The site on 2-iminobutanoate/2-iminopropanoate deaminase considered here is built mostly from loops, in which small and aliphatic side chains lie among exposed backbone groups. A binder must cover the nonpolar surface of this bacterial enzyme while providing hydrogen-bond partners for the peptide groups it shields from water. All structures and binding outcomes below are computed, and none has been tested experimentally.

Target sequence: MKKVFGKAAVPLSMAVRAGDYVYVSGQVPVVDGKVVEGGIEAQTAAVLDHVTAVLETAGCTMSDVVKTFAILTSASDFEAFNKVYATYFPVEPPARTTVEAGLMAADIMVEIEAIAYKPIG

Starting nanobody (VHH): EVQLVESGGGLVQPGRSLTLSCAASGFSVSVAEMGWYRQAPGKQRELVAAIFLGLTSYADSVKGRFTISRDNAKNSIYLQMNSLRPEDTALYYCAKSKSALEGKPFEEDNLYWGQGTQVTVSS

Modelled complex:
């Protein structure tokens, strides 16, 4: 059974549960309608805080995450990105893909989607 | 501090076109989930069009006639209304989601609203 969390007015949901898996839409570093300042480190933290919050609406935590897909606008940010990313997955980090690509708004430097695994019995 | 100012409403003849504008302040339209609602006399307010990061959606009653767009430099969104009909007569509101990115629904209780601009389609 498919269950939606955070239905938007456009064709997307913040998260979708399908069986034991929860699929989290790519999160962006926006707080109070503004792109977070402070470069890649501040933006990565904001994005992963958003992933955490969305997972909570579906009854999951970051330790339930089994896969991430990260998009950086600049490969030169990879090391600083990883420094912050590691603090959110200190134990048994999920599988990951990281790519360099353009994103949908100016000043957004990072977007991360996640897949969580949490059986509901 | 979120402000939404609509303009461009008026009286137009059926079949004509009109463009509504919504100037936003206190946030960036480029990263906000926003939309246009309308309320006809004696009717419930209905979502007409929405935009979020360039992705759009439309009510069935306006598909093919109305186009939502944004201008990031002017921090504004627009509603281009073509082939207007008398049933399009309504007070049109610009709206912005309070917390779309935190998994909350795009619903009337979770929106900031403008004051509205009247569109009247009449001979």

Residues are numbered sequentially along each chain, without an antibody numbering scheme. At the start, the binder's CDR1 meets two target loops, around A9 and G33, while CDR2 lies along target residues A9 to L12 and CDR3 reaches target A9, V28 and V30. Each mutant is made from the running best, initially the starting nanobody, and its substitutions are carried forward only if predicted binding improves.

## Mutant 1: F27Y and E102R

Binder F27 in CDR1 rests against target G33, while E102 in CDR3 has no stable partner. With F27Y and E102R in place, predicted binding is about the same as for the running best. Y27 preserves the contact and R102 forms a hydrogen bond to target Q27, which may only repay the cost of displacing water. Neither substitution is kept.

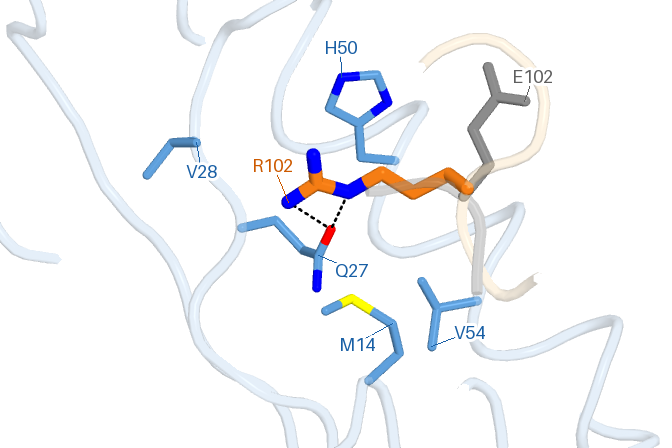
E102R, with the old side chain in gray, the new one in orange, and target residues including M14, Q27 and H50 in blue. These views use one predicted model apiece and draw its polar contacts as dashes; a bond that most other predictions lack is treated as absent in the text.

## Mutant 2: E33Y and P105E

Binder E33 in CDR1 lies against target A8 and hydrogen-bonds to the A9 backbone; P105 in CDR3 grazes target K7. The mutant's predicted affinity falls below that of the running best. No reliable binding pose emerges. Loss of the carboxylate's hydrogen bond is a plausible cause, though removing proline could also loosen CDR3.

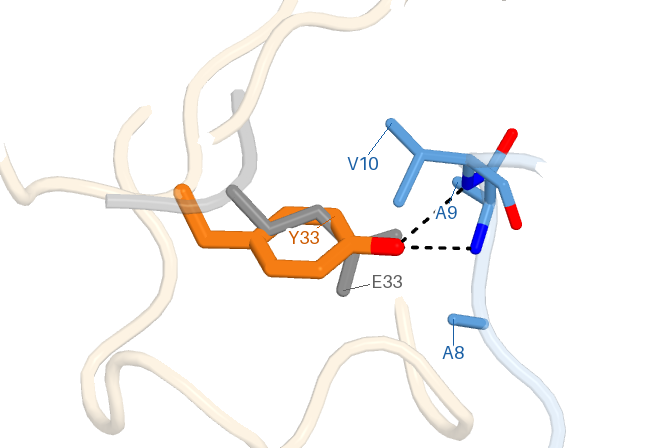
E33Y beside target A8, A9 and V10.

## Mutant 3: T56I and G103N

Binder T56 in CDR2 lightly contacts target V10 and P11, as G103 in CDR3 does target G6 and M14. The modeled interaction keeps the strength of the running best. I56 stays peripheral and N103 has no persistent contact. Binder L55 gains target L12 while binder L101 loses target V30, changes that may offset each other. The running best is unchanged.

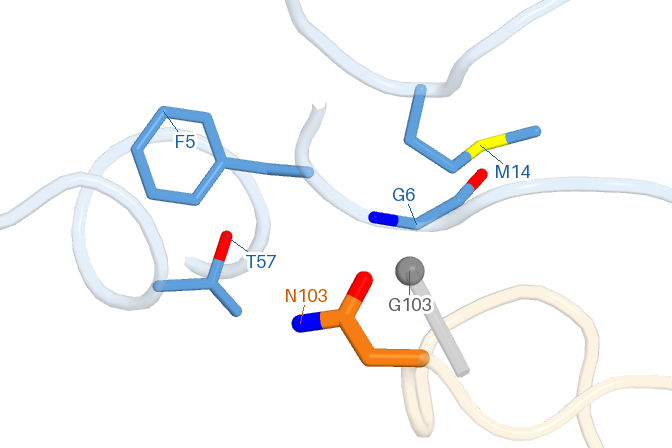
G103N with target F5, G6, M14 and T57.

## Mutant 4: S28N and E33M

Binder S28 in CDR1 shares a backbone-to-backbone hydrogen bond with target G33, and binder E33 bonds to the target's A9 backbone. Per the model, S28N with E33M impairs recognition of the target. The pose is uncertain, but methionine is a poor replacement for a carboxylate as a hydrogen-bond acceptor, which could explain the decline.

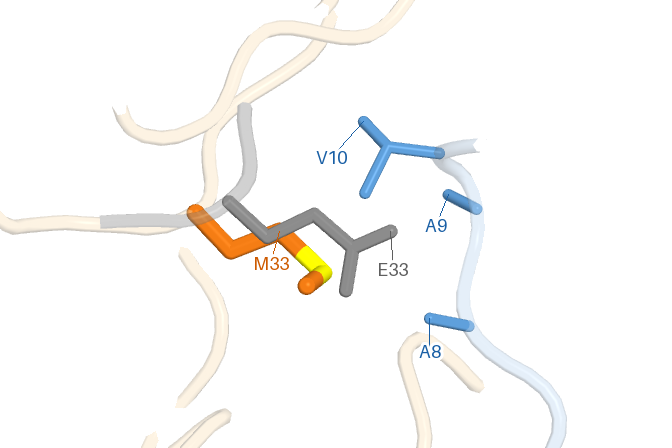
E33M near target A8, A9 and V10.

## Mutant 5: S28H and E33V

The same two binder residues, bonded to the target backbone at G33 and A9, become histidine and valine. Judged against the running best, the mutant's predicted hold is far looser. Its contacts cannot be assigned. Valine offers no side-chain hydrogen bond, and either its branching or the histidine ring may also disturb CDR1.

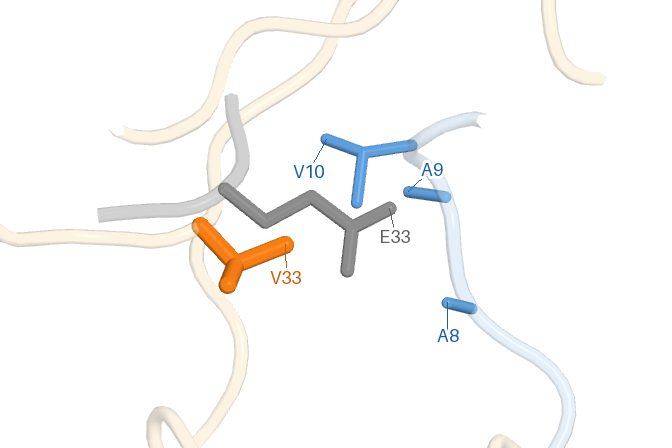
E33V alongside target A8, A9 and V10.

## Mutant 6: L53D and L55W

In CDR2, L53 brushes target M104 and A105, and L55 sits against target V10 and P11. The mutant's computed binding greatly underperforms the running best. The nanobody has no dependable placement. Aspartate would bring charge to a nonpolar patch and tryptophan may be too bulky, so either could be responsible.

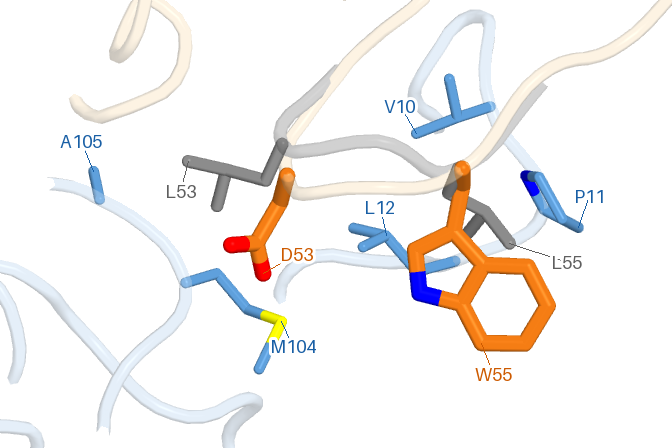
L55W and L53D with target V10, P11, L12, M104 and A105.

## Mutant 7: S30M and L55K

Binder S30 in CDR1 just reaches target A105, while binder L55 covers target V10 and P11. With S30M and L55K in place, binding is predicted to be far weaker than for the running best. No clear pose results. Lysine's charge probably suits the valine and proline surface poorly, although S30M may contribute.

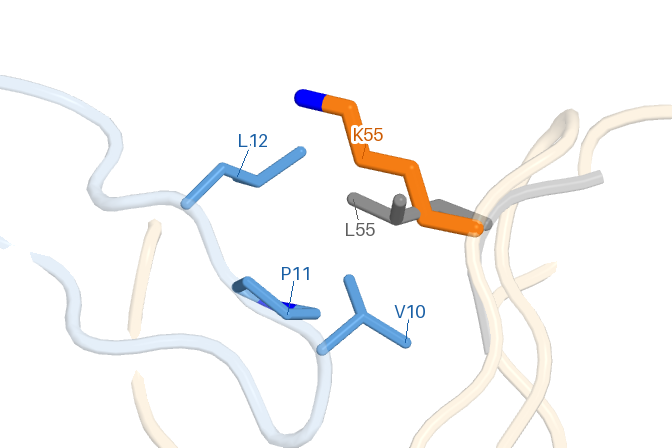
L55K, with the mutant laid onto the earlier design's pose, beside target V10, P11 and L12.

## Mutant 8: G26A and V31L

In CDR1, G26 skims target D32 and K34, and V31 contacts target V30. The mutant's affinity is expected to sink below that of the running best. Its binding geometry is unresolved. Both substitutions add bulk, so leucine may crowd the target loop, or alanine may restrict a backbone shape open to glycine.

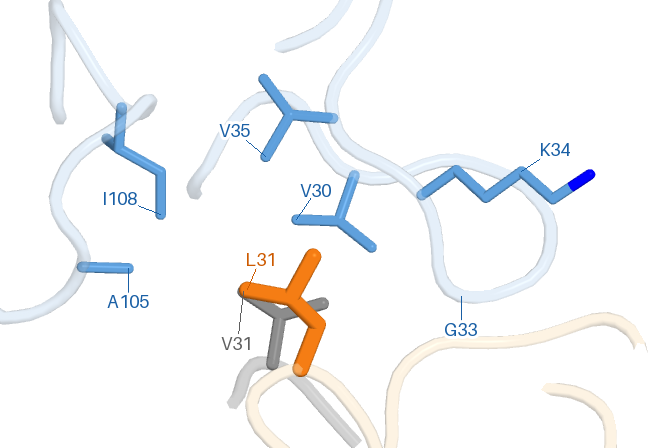
V31L among target V30, G33, V35 and I108.

## Mutant 9: S57I and E102F

Binder S57 in CDR2 hydrogen-bonds to the target's A9 backbone, whereas binder E102 makes no lasting contact. The predicted interaction loses strength against the running best. The model settles on no convincing arrangement. Isoleucine lacks the serine hydroxyl, a likely cost that cannot be separated from any effect of phenylalanine.

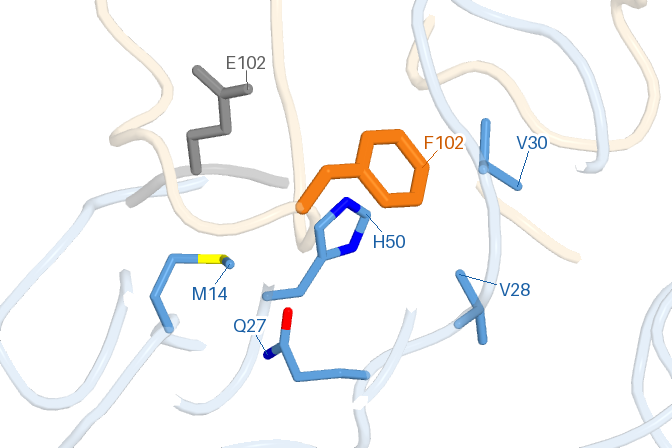
E102F with target M14, Q27, V28, V30 and H50.

## Mutant 10: F52L and E102V

Binder F52 in CDR2 lies against target V10 and L12, and binder E102 is without a steady partner. Per the model, F52L with E102V enhances recognition of the target. The mutant becomes the running best, and both substitutions are carried forward.

L52 retains only target V10, while V102 now meets target M14. Binder V31 gains target G33, but binder E33 and L101 lose their packing against target A8 and V30, respectively. Trading an unpaired charge for a small hydrophobic group beside methionine may outweigh these losses, though neither substitution is tested alone.

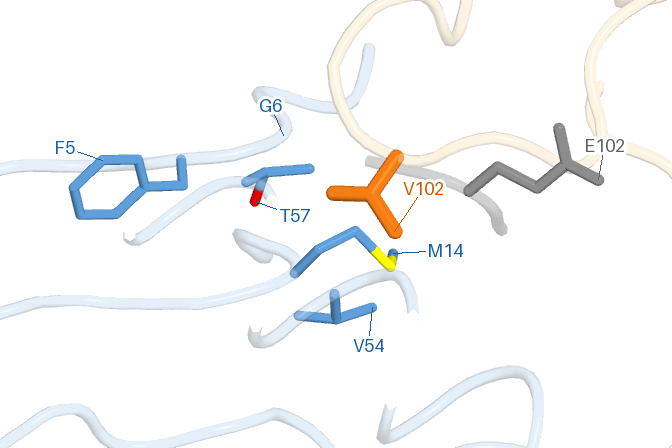
E102V with target F5, G6, M14, V54 and T57.

## Mutant 11: V31W and K96N

Binder V31 now contacts target V30 and G33, and K96 in CDR3 lies at the edge of target D32 and G33. Judged against the running best, the mutant's modeled hold is far looser. No trustworthy pose is found. Tryptophan may overfill a space suited to valine, and removing lysine may sacrifice attraction to target D32.

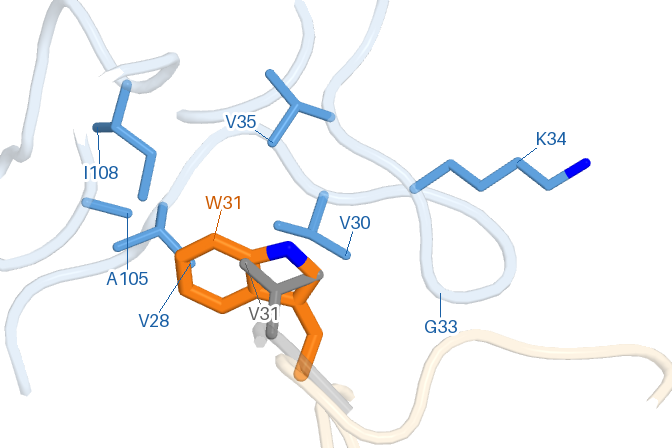
V31W among target V28, V30, G33 and I108.

## Mutant 12: E33M and P105Q

Binder E33 still bonds to the target's A9 backbone, and binder P105 grazes target K7. The mutant's predicted binding underperforms the running best. M33 nestles against target A8 and V10, while Q105 only brushes target G6 and K7. Binder L101 gains target V28, and binder V102 loses target M14. The added nonpolar contact apparently fails to make up for the hydrogen bond, although changes in CDR3 may also matter.

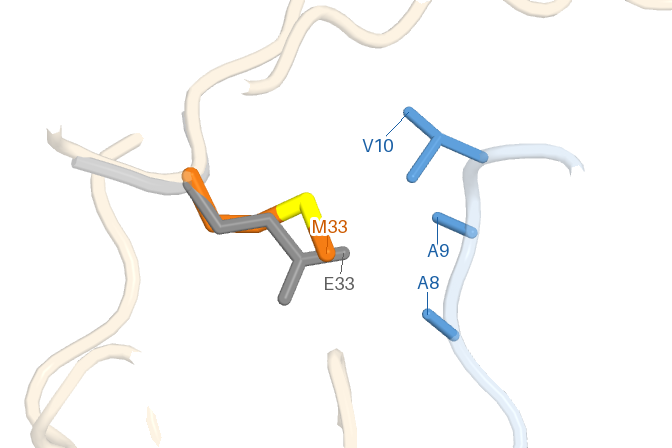
E33M next to target A8, A9 and V10.

## Mutant 13: A50Y and S57F

Two small CDR2 residues converge on target A9: A50 through packing and S57 through a hydrogen bond to its backbone. With A50Y and S57F in place, computed binding is far weaker than for the running best. The complex is poorly defined. Two aromatic rings probably leave too little room for the target loop, and phenylalanine cannot replace the serine's bond.

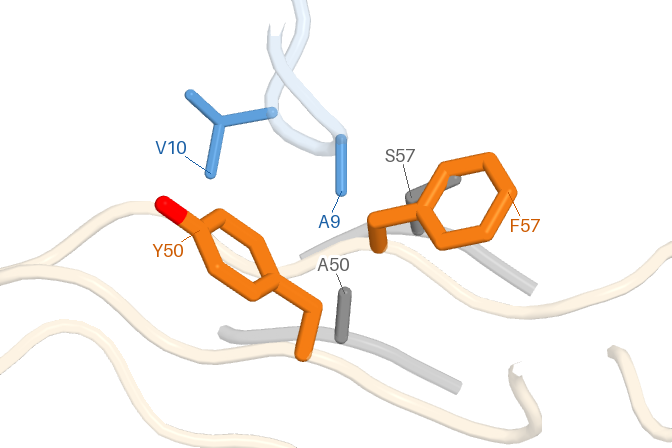
A50Y and S57F beside target A9 and V10.

## Mutant 14: S28T and V31S

Binder S28 pairs with the backbone of target G33, and binder V31 touches target V30 and G33. The mutant's predicted affinity drops far below that of the running best. Its new contacts are uncertain. Serine would give up valine's nonpolar packing, while branched threonine might shift the CDR1 backbone.

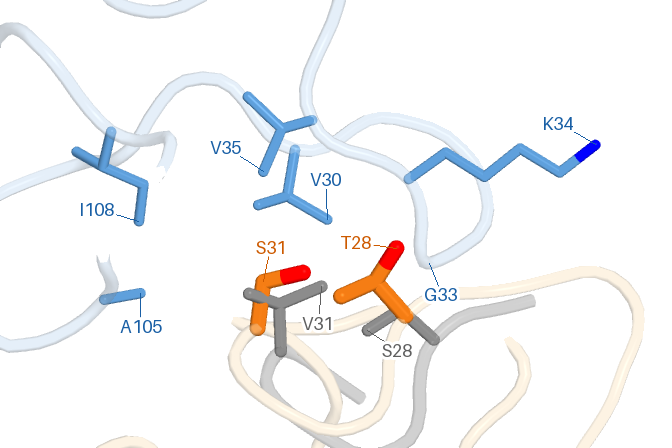
V31S and S28T with target V30, G33, K34 and V35.

## Mutant 15: L53F and A100D

Binder L53 makes only glancing contact with target A105, and A100 in CDR3 has no stable partner. The modeled interaction gains greatly in strength over the running best, and both substitutions are carried forward.

F53 fits against target V28, M104 and I108, a hydrophobic patch that its larger ring seems better able to reach. D100 lies against target V30 and V31 and hydrogen-bonds to the backbone of target D32 and G33. Backbone amides are good partners for a carboxylate, which may outweigh repulsion from the nearby target D32 side chain. Binder L101 also gains target M14 and V54, binder V102 moves from target M14 to L12, and binder V31 loses target G33. Either substitution, or both, could drive the gain.

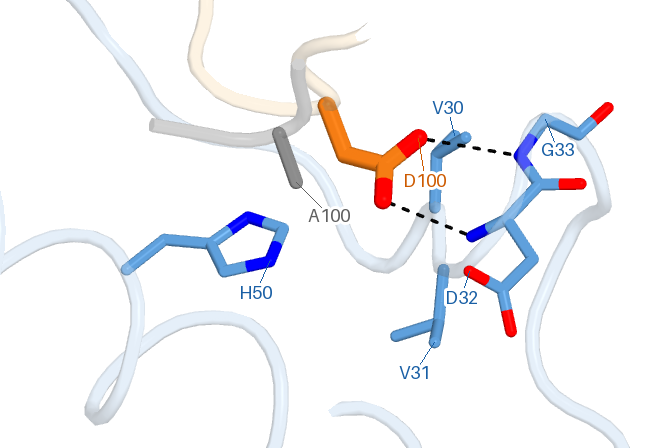
A100D with target V30, V31, D32, G33 and H50.

## Mutant 16: E33A and D100A

Binder E33 touches target A8 and bonds to the A9 backbone, while binder D100 engages the target loop from V30 to G33. Per the model, E33A with D100A severely impairs recognition of the target. No reliable pose remains, plausibly because both loops lose a carboxylate anchor at once.

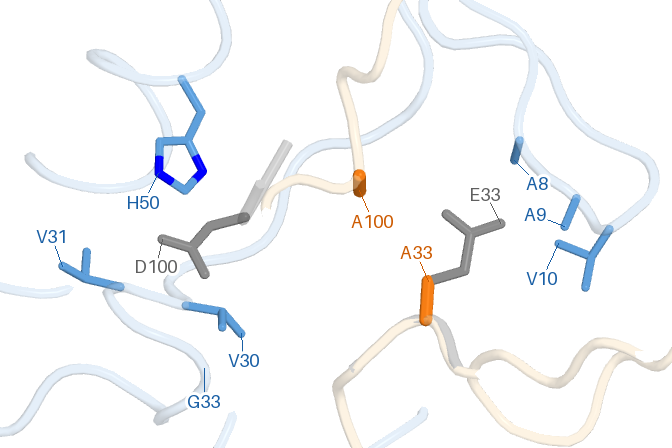
D100A and E33A, with the mutant laid onto the earlier design's pose, near target A8, A9, V30, V31 and G33.

## Mutant 17: F27Q and E33W

Binder F27 rests on target G33, and binder E33 engages target A8 and A9. Judged against the running best, the mutant's predicted hold is much looser. The nanobody cannot be placed with confidence. Tryptophan probably crowds the loop while forfeiting the glutamate's hydrogen bond, and glutamine removes an aromatic contact.

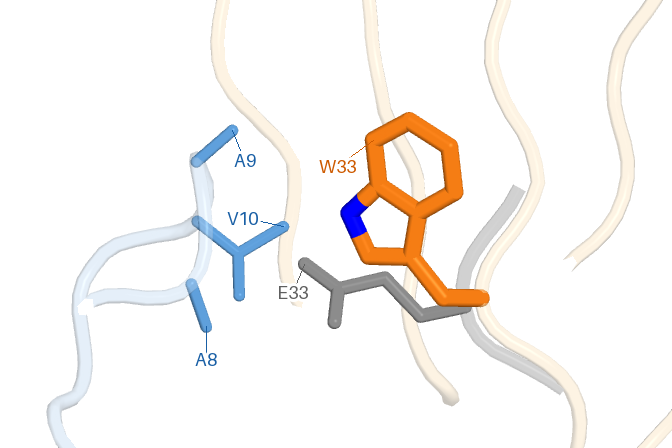
E33W beside target A8, A9 and V10.

## The best design and what the target favors

The best design overall is mutant 15, which carries F52L, L53F, A100D and E102V. Its predicted binding is far better than that of the start, and its interface is modeled with moderate confidence.

Final sequence: EVQLVESGGGLVQPGRSLTLSCAASGFSVSVAEMGWYRQAPGKQRELVAAILFGLTSYADSVKGRFTISRDNAKNSIYLQMNSLRPEDTALYYCAKSKSDLVGKPFEEDNLYWGQGTQVTVSS

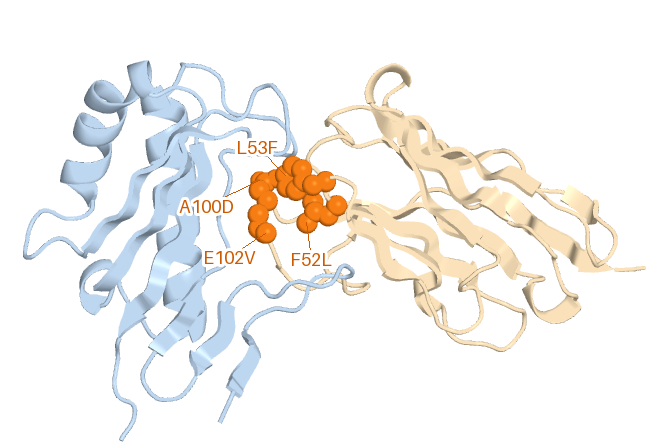
The whole final complex, with the target in pale blue, the binder in pale orange and side chains that differ from the start as orange spheres.

The predictions favor a binder that supplies polar partners to the backbone of two target loops. Binder E33 and S57 bond to target A9, binder D100 to target D32 and G33, and the backbone of binder S28 to target G33. Carboxylates at 33 and 100 and a small hydroxyl side chain at 57 suit these roles, and every mutant lacking E33 has weaker predicted binding.

Around these bonds, the predictions favor nonpolar side chains of matched size. On the binder, these are an aromatic ring at 53 for target V28, M104 and I108, leucines at 52 and 55 for target V10, valine at 31 for target V30, and alanine at 50 for target A9. In CDR3, L101 covers target M14, H50, A53 and V54, while V102 meets target L12 and Q27.

Because all substitutions come in pairs, preferences at single positions remain inferences. With that limit, the predictions disfavor removing the polar anchors, placing charge at binder positions 53 or 55, adding bulk at 50, 55 or 57, and making position 31 either larger or polar.